# Shaping a minibinder against UPF0146 protein DRN47_06300

Let's begin with the surface our binder covers: a largely helical face near the target's N-terminus, with loops and strands at its edges. The target is UPF0146 protein DRN47_06300, from the TACK group, possibly just one domain of it. Every structure and outcome here is computed, and none has been measured.

Here is the target: MTNSSFYKELALFIFQNFRNAKKIIELGVGFSPQTAIKLRQLLPRIEIIVVDKNPEALKGLDSYGLKAVQDDLFNPKLEIYRSTDLLYSIHPPLELIEPMKNLAERVKALLLIKPLSEDAYFYGFYKWKQVKLSPCTLYLWRNE

And here is our 64-residue starting binder: VTVKKKVNIPELGPGAVVEQEFDAEDIASLLELFQEMHRDGDYTDEQFDAHVRWLLLDDDPPPN

Folding the sequences together gives this model.
Amino acid sequence: MTNSSFYKELALFIFQNFRNAKKIIELGVGFSPQTAIKLRQLLPRIEIIVVDKNPEALKGLDSYGLKAVQDDLFNPKLEIYRSTDLLYSIHPPLELIEPMKNLAERVKALLLIKPLSEDAYFYGFYKWKQVKLSPCTLYLWRNE
Amino acid sequence: VTVKKKVNIPELGPGAVVEQEFDAEDIASLLELFQEMHRDGDYTDEQFDAHVRWLLLDDDPPPN
Repeated sequence: MTNSSFYKELALFIFQNFRNAKKIIELGVGFSPQTAIKLRQLLPRIEIIVVDKNPEALKGLDSYGLKAVQDDLFNPKLEIYRSTDLLYSIHPPLELIEPMKNLAERVKALLLIKPLSEDAYFYGFYKWKQVKLSPCTLYLWRNE
Repeated sequence: VTVKKKVNIPELGPGAVVEQEFDAEDIASLLELFQEMHRDGDYTDEQFDAHVRWLLLDDDPPPN
């Protein structure tokens, strides 16, 4: 699966599996907003926010209909994330995965992660649900 | 006006599907996505046909 194909397949997956969502947030969007852009096109009526610590990564994203918000996930501004149905992150730094899980628990959102290949091994994703998006594996955290 | 379509829900187990309602905007947006993916080489002809048949002819959804 190419990087281009992955972003489109992820957007399709989110559309199909989270159609009733009213608010979706991409954590750590970086310079790769392609999933969020495609998701905006597929779900034109929902709130879609993209978050990154680096303001340069956020430049121009509002022109795609995305709400771009600067935040530090080690010290998240919880008001940004309240009432979110789905948080997702693509290739987050390993050290941010546990903070992202804690955020999702606090605001009672689902969290979907596509890890870097080696980071899945090191983090372990204990008690996360695996989601196949062949050939990739995603990890879903469901707050009980 | 909506139509009902079967959607794979992997969280419910292998082969689990539910029906969801799709309006004309949903169908148009998905068709454009599938055409783009086919044009870009992300879908083979067989994958493209399976997705279009699901979308337009109410066939079973292709696997993820």

A script chooses the replacements, always in the binder. Each variant is built on, and compared with, the best design so far, which we'll call the template.

## 1. V7Q+I9M

In the binder's first strand, V7 rests against target Q16 and I9 grazes N17. Applied to the template, V7Q+I9M is predicted to disfavor binding. The variant has no reliable placement, and we can't assign blame to either replacement.

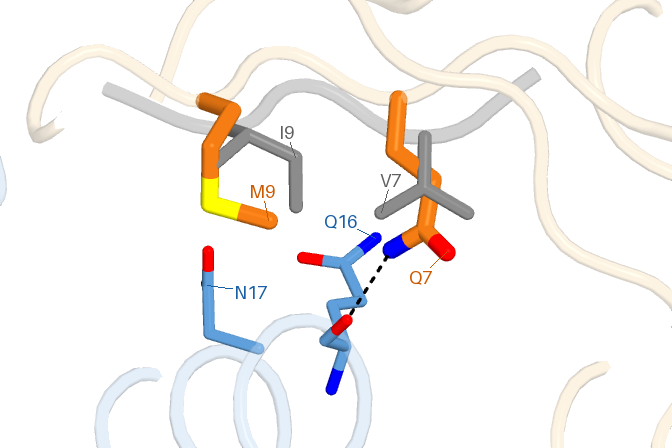
V7Q+I9M beside target Q16 and N17, with old side chains gray, new ones orange and target residues blue. Here and below, any dashes link polar atoms that lie close in one sampled model; the text goes by what most predictions agree on, which may be fewer bonds.

## 2. D40L

D40, in the binder's first helix, forms a salt bridge with target K8. For D40L, predicted binding is lower. No dependable pose emerges, perhaps because leucine cannot pair with the lysine's charge.

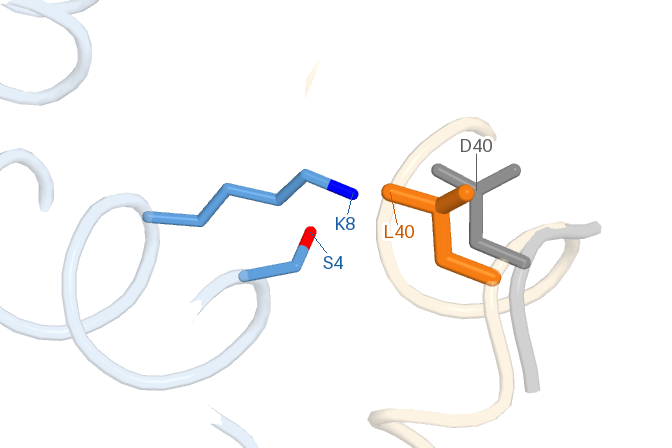
D40L, laid onto the template's pose, with target S4 and K8.

## 3. Y43L

The binder's loop residue Y43 only brushes target E9 and L12. If Y43L goes ahead, we expect the template to remain the better binder. The pose becomes uncertain, which such light contacts don't explain.

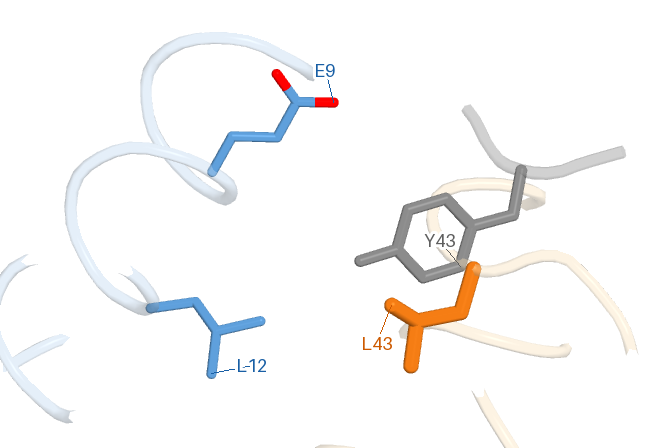
Y43L with target E9 and L12.

## 4. P10D+E36D+M37F

Binder P10, in a loop, leans on target F13. In the first helix, E36 bridges to target K8 and K38, while M37 lies against K8 and E9. What this trio does to predicted binding is weaken it. With no trustworthy pose, we can't separate the replacements.

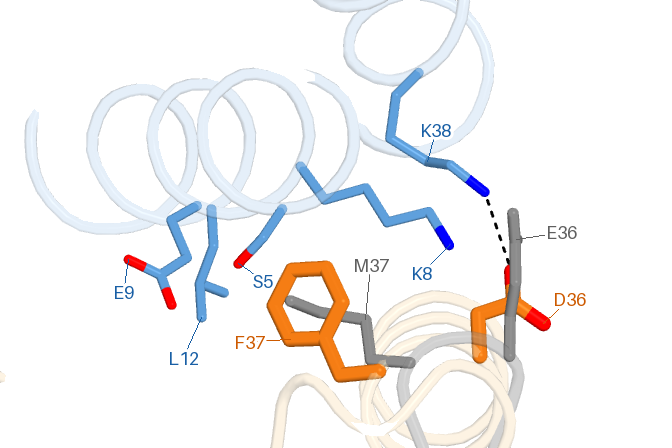
E36D and M37F with target S5, K8, E9, L12 and K38.

## 5. D23L

D23 sits in a binder loop with no lasting target contact. Applied to the template, D23L disfavors modelled binding. The variant finds no clear pose, and the contacts offer no reason.

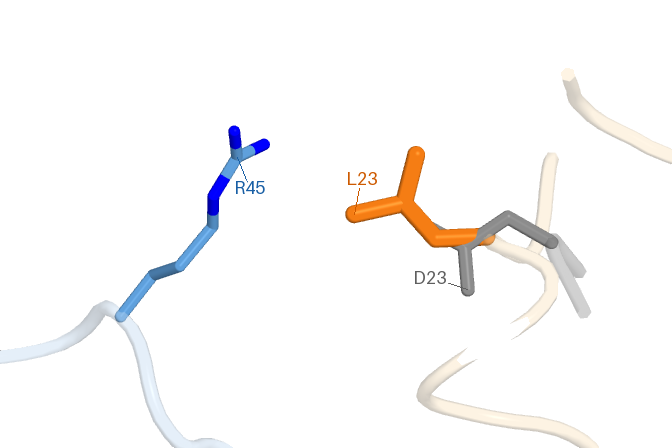
D23L with target R45.

## 6. E11I

The binder's loop residue E11 touches target L140 and forms a salt bridge with R142. For E11I, predicted binding is far higher, so this becomes our template.

The pose shifts. I11 nestles against target N17, F18 and L140, with a backbone hydrogen bond to K129. Binder I9 now settles against N17, and P10 against V131. Burying a nonpolar side chain beside phenylalanine and leucine is probably worth more than the lost salt bridge.

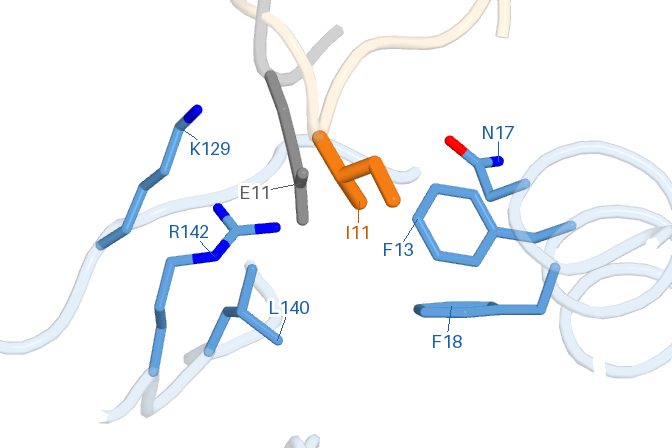
E11I with target F13, N17, F18, K129, L140 and R142.

## 7. I9V

Binder I9 now lies against target N17. If I9V goes ahead, the template is predicted to be the better binder by far. No reliable pose remains. Valine is only one carbon smaller, so reach may matter at this strand position.

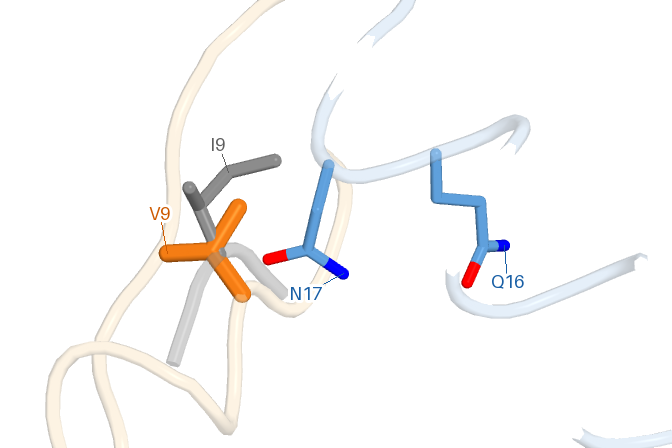
I9V, laid onto the template's pose, with target Q16 and N17.

## 8. Y43L

On this template too, binder Y43 just skims target E9 and L12. What Y43L does to computed binding is weaken it sharply. Again the pose is uncertain. The tyrosine might support the binder's own fold, but the interface doesn't tell us.

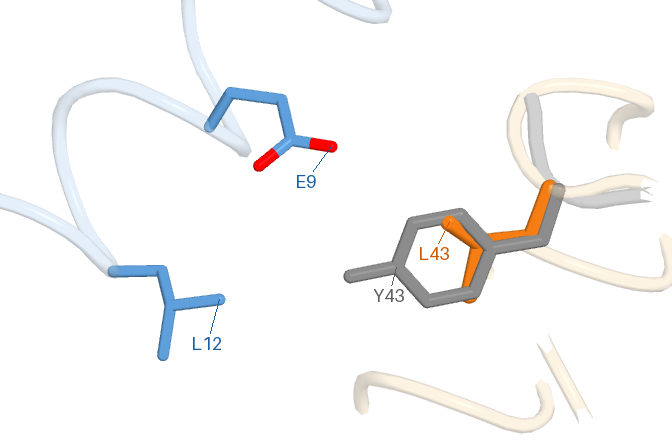
Y43L, laid onto the template's pose, with target E9 and L12.

## 9. S29A+N64Q

Binder S29, in the first helix, grazes target Q41 and L42. The terminal N64 brushes target Q16, K132, L133 and S134. Applied to the template, S29A+N64Q is predicted to favor binding, and we keep both.

A29 rests on target L42 and Q64 hydrogen-bonds to Q16, although binder L33 loses touch with K38. Alanine suits a helix facing leucine, and glutamine reaches farther than asparagine. Either could explain the gain.

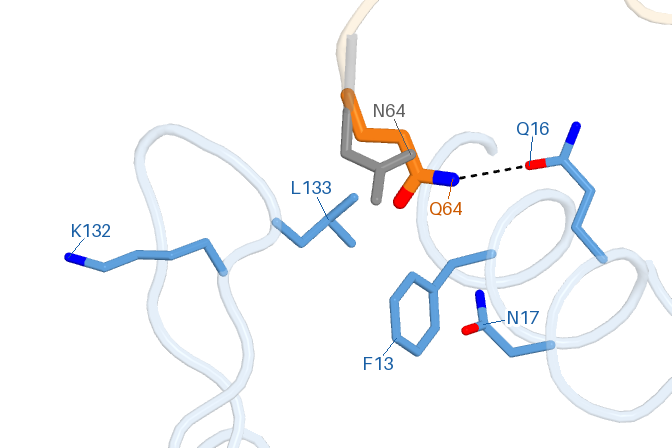
N64Q with target F13, Q16, N17, K132 and L133.

## 10. I9Q

Back in the first strand, binder I9 sits against target N17. For I9Q, expected binding is higher, and the replacement joins the template.

Q9 keeps that contact and adds a hydrogen bond to the backbone of target Q16, while binder I11 loses contact with V131. This spot seems to reward length with a polar tip. Valine has neither, and methionine, tried only alongside V7Q, lacks the amide.

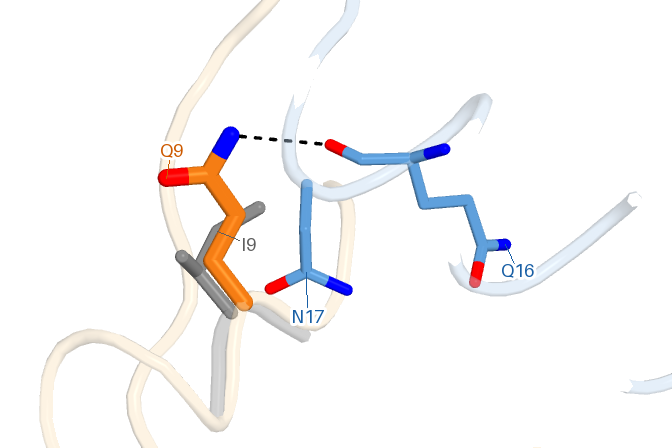
I9Q with target Q16 and N17.

## 11. E25M

E25, in the binder's first helix, pairs with target R45. If E25M goes ahead, the template will be roughly matched in predicted binding, so it stays as it is. M25 makes no persistent contact, while binder Q64 picks up target L133. The salt bridge may contribute little, as is common when charges are exposed to water.

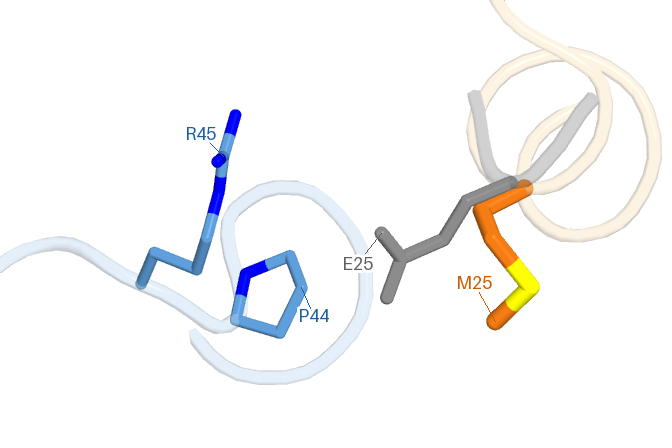
E25M with target P44 and R45.

## 12. F22W+E25M+L30M

Binder F22, in the second strand, lies along target R19. In the helix, E25 pairs with target R45 and L30 touches F15 and L42. What this combination does to modelled binding is weaken it.

W22 touches target F15 and R19, M30 touches L12, F15 and L42, and M25 grazes P44. Binder F34, however, loses target L12. Since E25M alone is about neutral, the other replacements may be crowding this nonpolar patch.

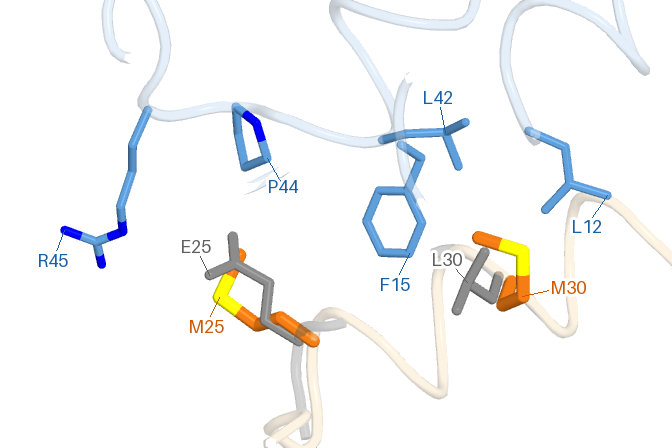
L30M and E25M with target L12, F15, L42, P44 and R45.

## 13. L12V+F34H+D42G

The binder's own L12, in a loop, brushes target K129, and its helical F34 rests on the target's L12. Binder D42, in another loop, touches target S5 and bridges to K8. Applied to the template, these replacements strongly disfavor predicted binding.

V12 and H34 keep their predecessors' partners, but G42 loses K8 and merely skims S5. Binder D40 gains a hydrogen bond to target S4, while Q20 stops packing against R19 and E25 loses R45. The missing charge and the more polar ring are both plausible causes.

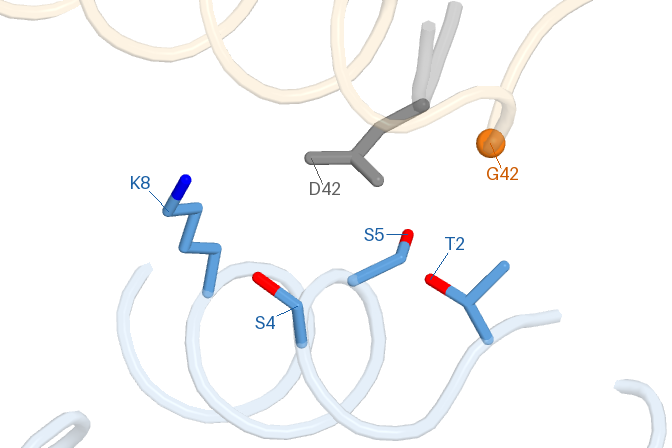
D42G with target T2, S4, S5 and K8.

## 14. I11D+A29G+Q64N

Binder I11 sits among target F13, N17, F18 and L140, with backbone hydrogen bonds to N17 and K129. A29 touches target L42, and Q64 hydrogen-bonds to Q16. For this trio, predicted binding is much lower, and no dependable pose survives. Aspartate in that largely nonpolar pocket is a likely cause, given our experience with glutamate, though the other replacements may contribute.

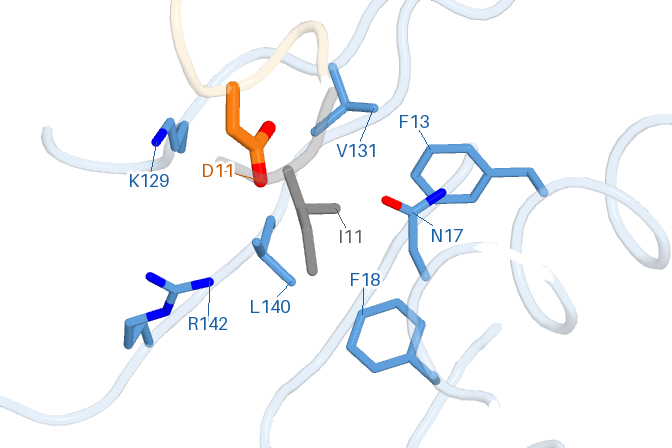
I11D with target F13, N17, F18, K129, V131, L140 and R142.

## 15. P10A+D49E+A50K

Binder P10 lies against target F13 and V131, while D49 and A50, in the second helix, have no lasting target contacts. If these replacements go ahead, we expect the template to be outperformed, so all three are carried forward.

A10 trades that packing for a backbone hydrogen bond to target N17, and E49 and K50 still make no regular contact. Alanine frees the backbone NH that proline lacks. So does aspartate, but the earlier P10D brought a charge and different companions. We can't credit P10A alone.

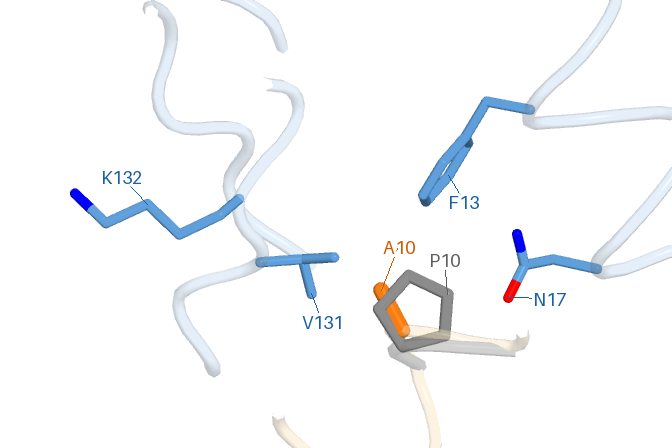
P10A with target F13, N17, V131 and K132.

## 16. E25M

In this template, binder E25 still bridges to target R45. What E25M does to predicted binding is leave it about as is, and we keep the glutamate. M25 only brushes target P44 and R45, again suggesting a dispensable salt bridge.

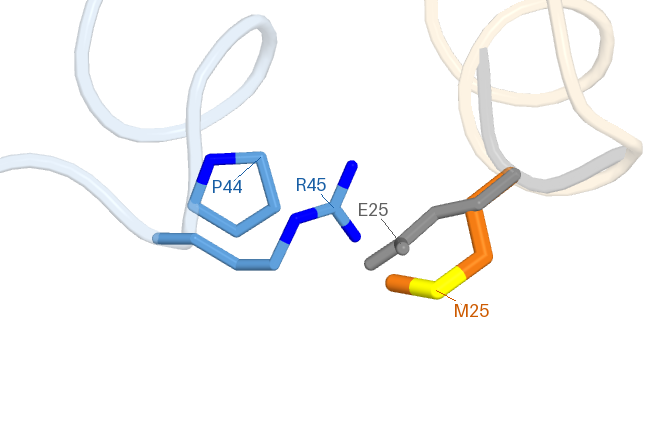
E25M with target P44 and R45.

## What this target wants

Our best design is variant 15, carrying I9Q+P10A+E11I+S29A+D49E+A50K+N64Q. It is predicted to bind far better than the start, with a confidently modelled interface.

Here is its sequence: VTVKKKVNQAILGPGAVVEQEFDAEDIAALLELFQEMHRDGDYTDEQFEKHVRWLLLDDDPPPQ

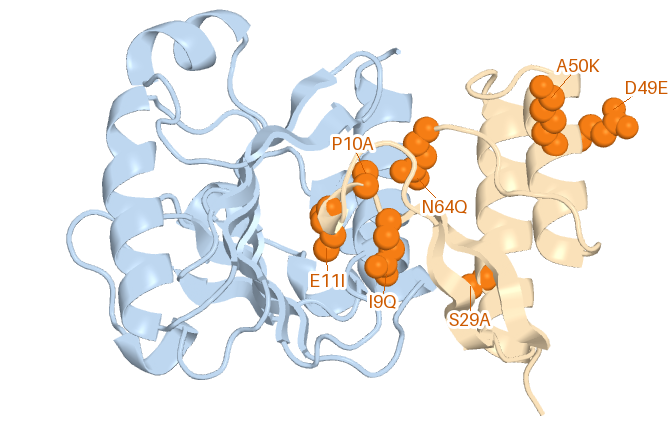
The final complex, with the target pale blue, the binder pale orange and side chains that differ from the start as orange spheres.

Above all, the predictions favor a nonpolar side chain at binder position 11, facing target F13, F18 and L140. Next to it, they favor glutamine at 9, engaging target Q16 and N17. Alanine at 10 and 29 and glutamine at 64 also appear helpful, though only in combinations.

The favored designs keep binder F22, L30, L33 and F34 over the nonpolar patch of target L12, F15 and L42. They also keep acidic binder residues 36, 40 and 42 around target K8, and D26 paired with R19. Position 25 tolerates glutamate or methionine.

The predictions argue against an acid at binder position 11, valine at 9, and leucine at 23, 40 or 43. The results at 23 and 43 suggest caution even with residues that make little or no contact with the target.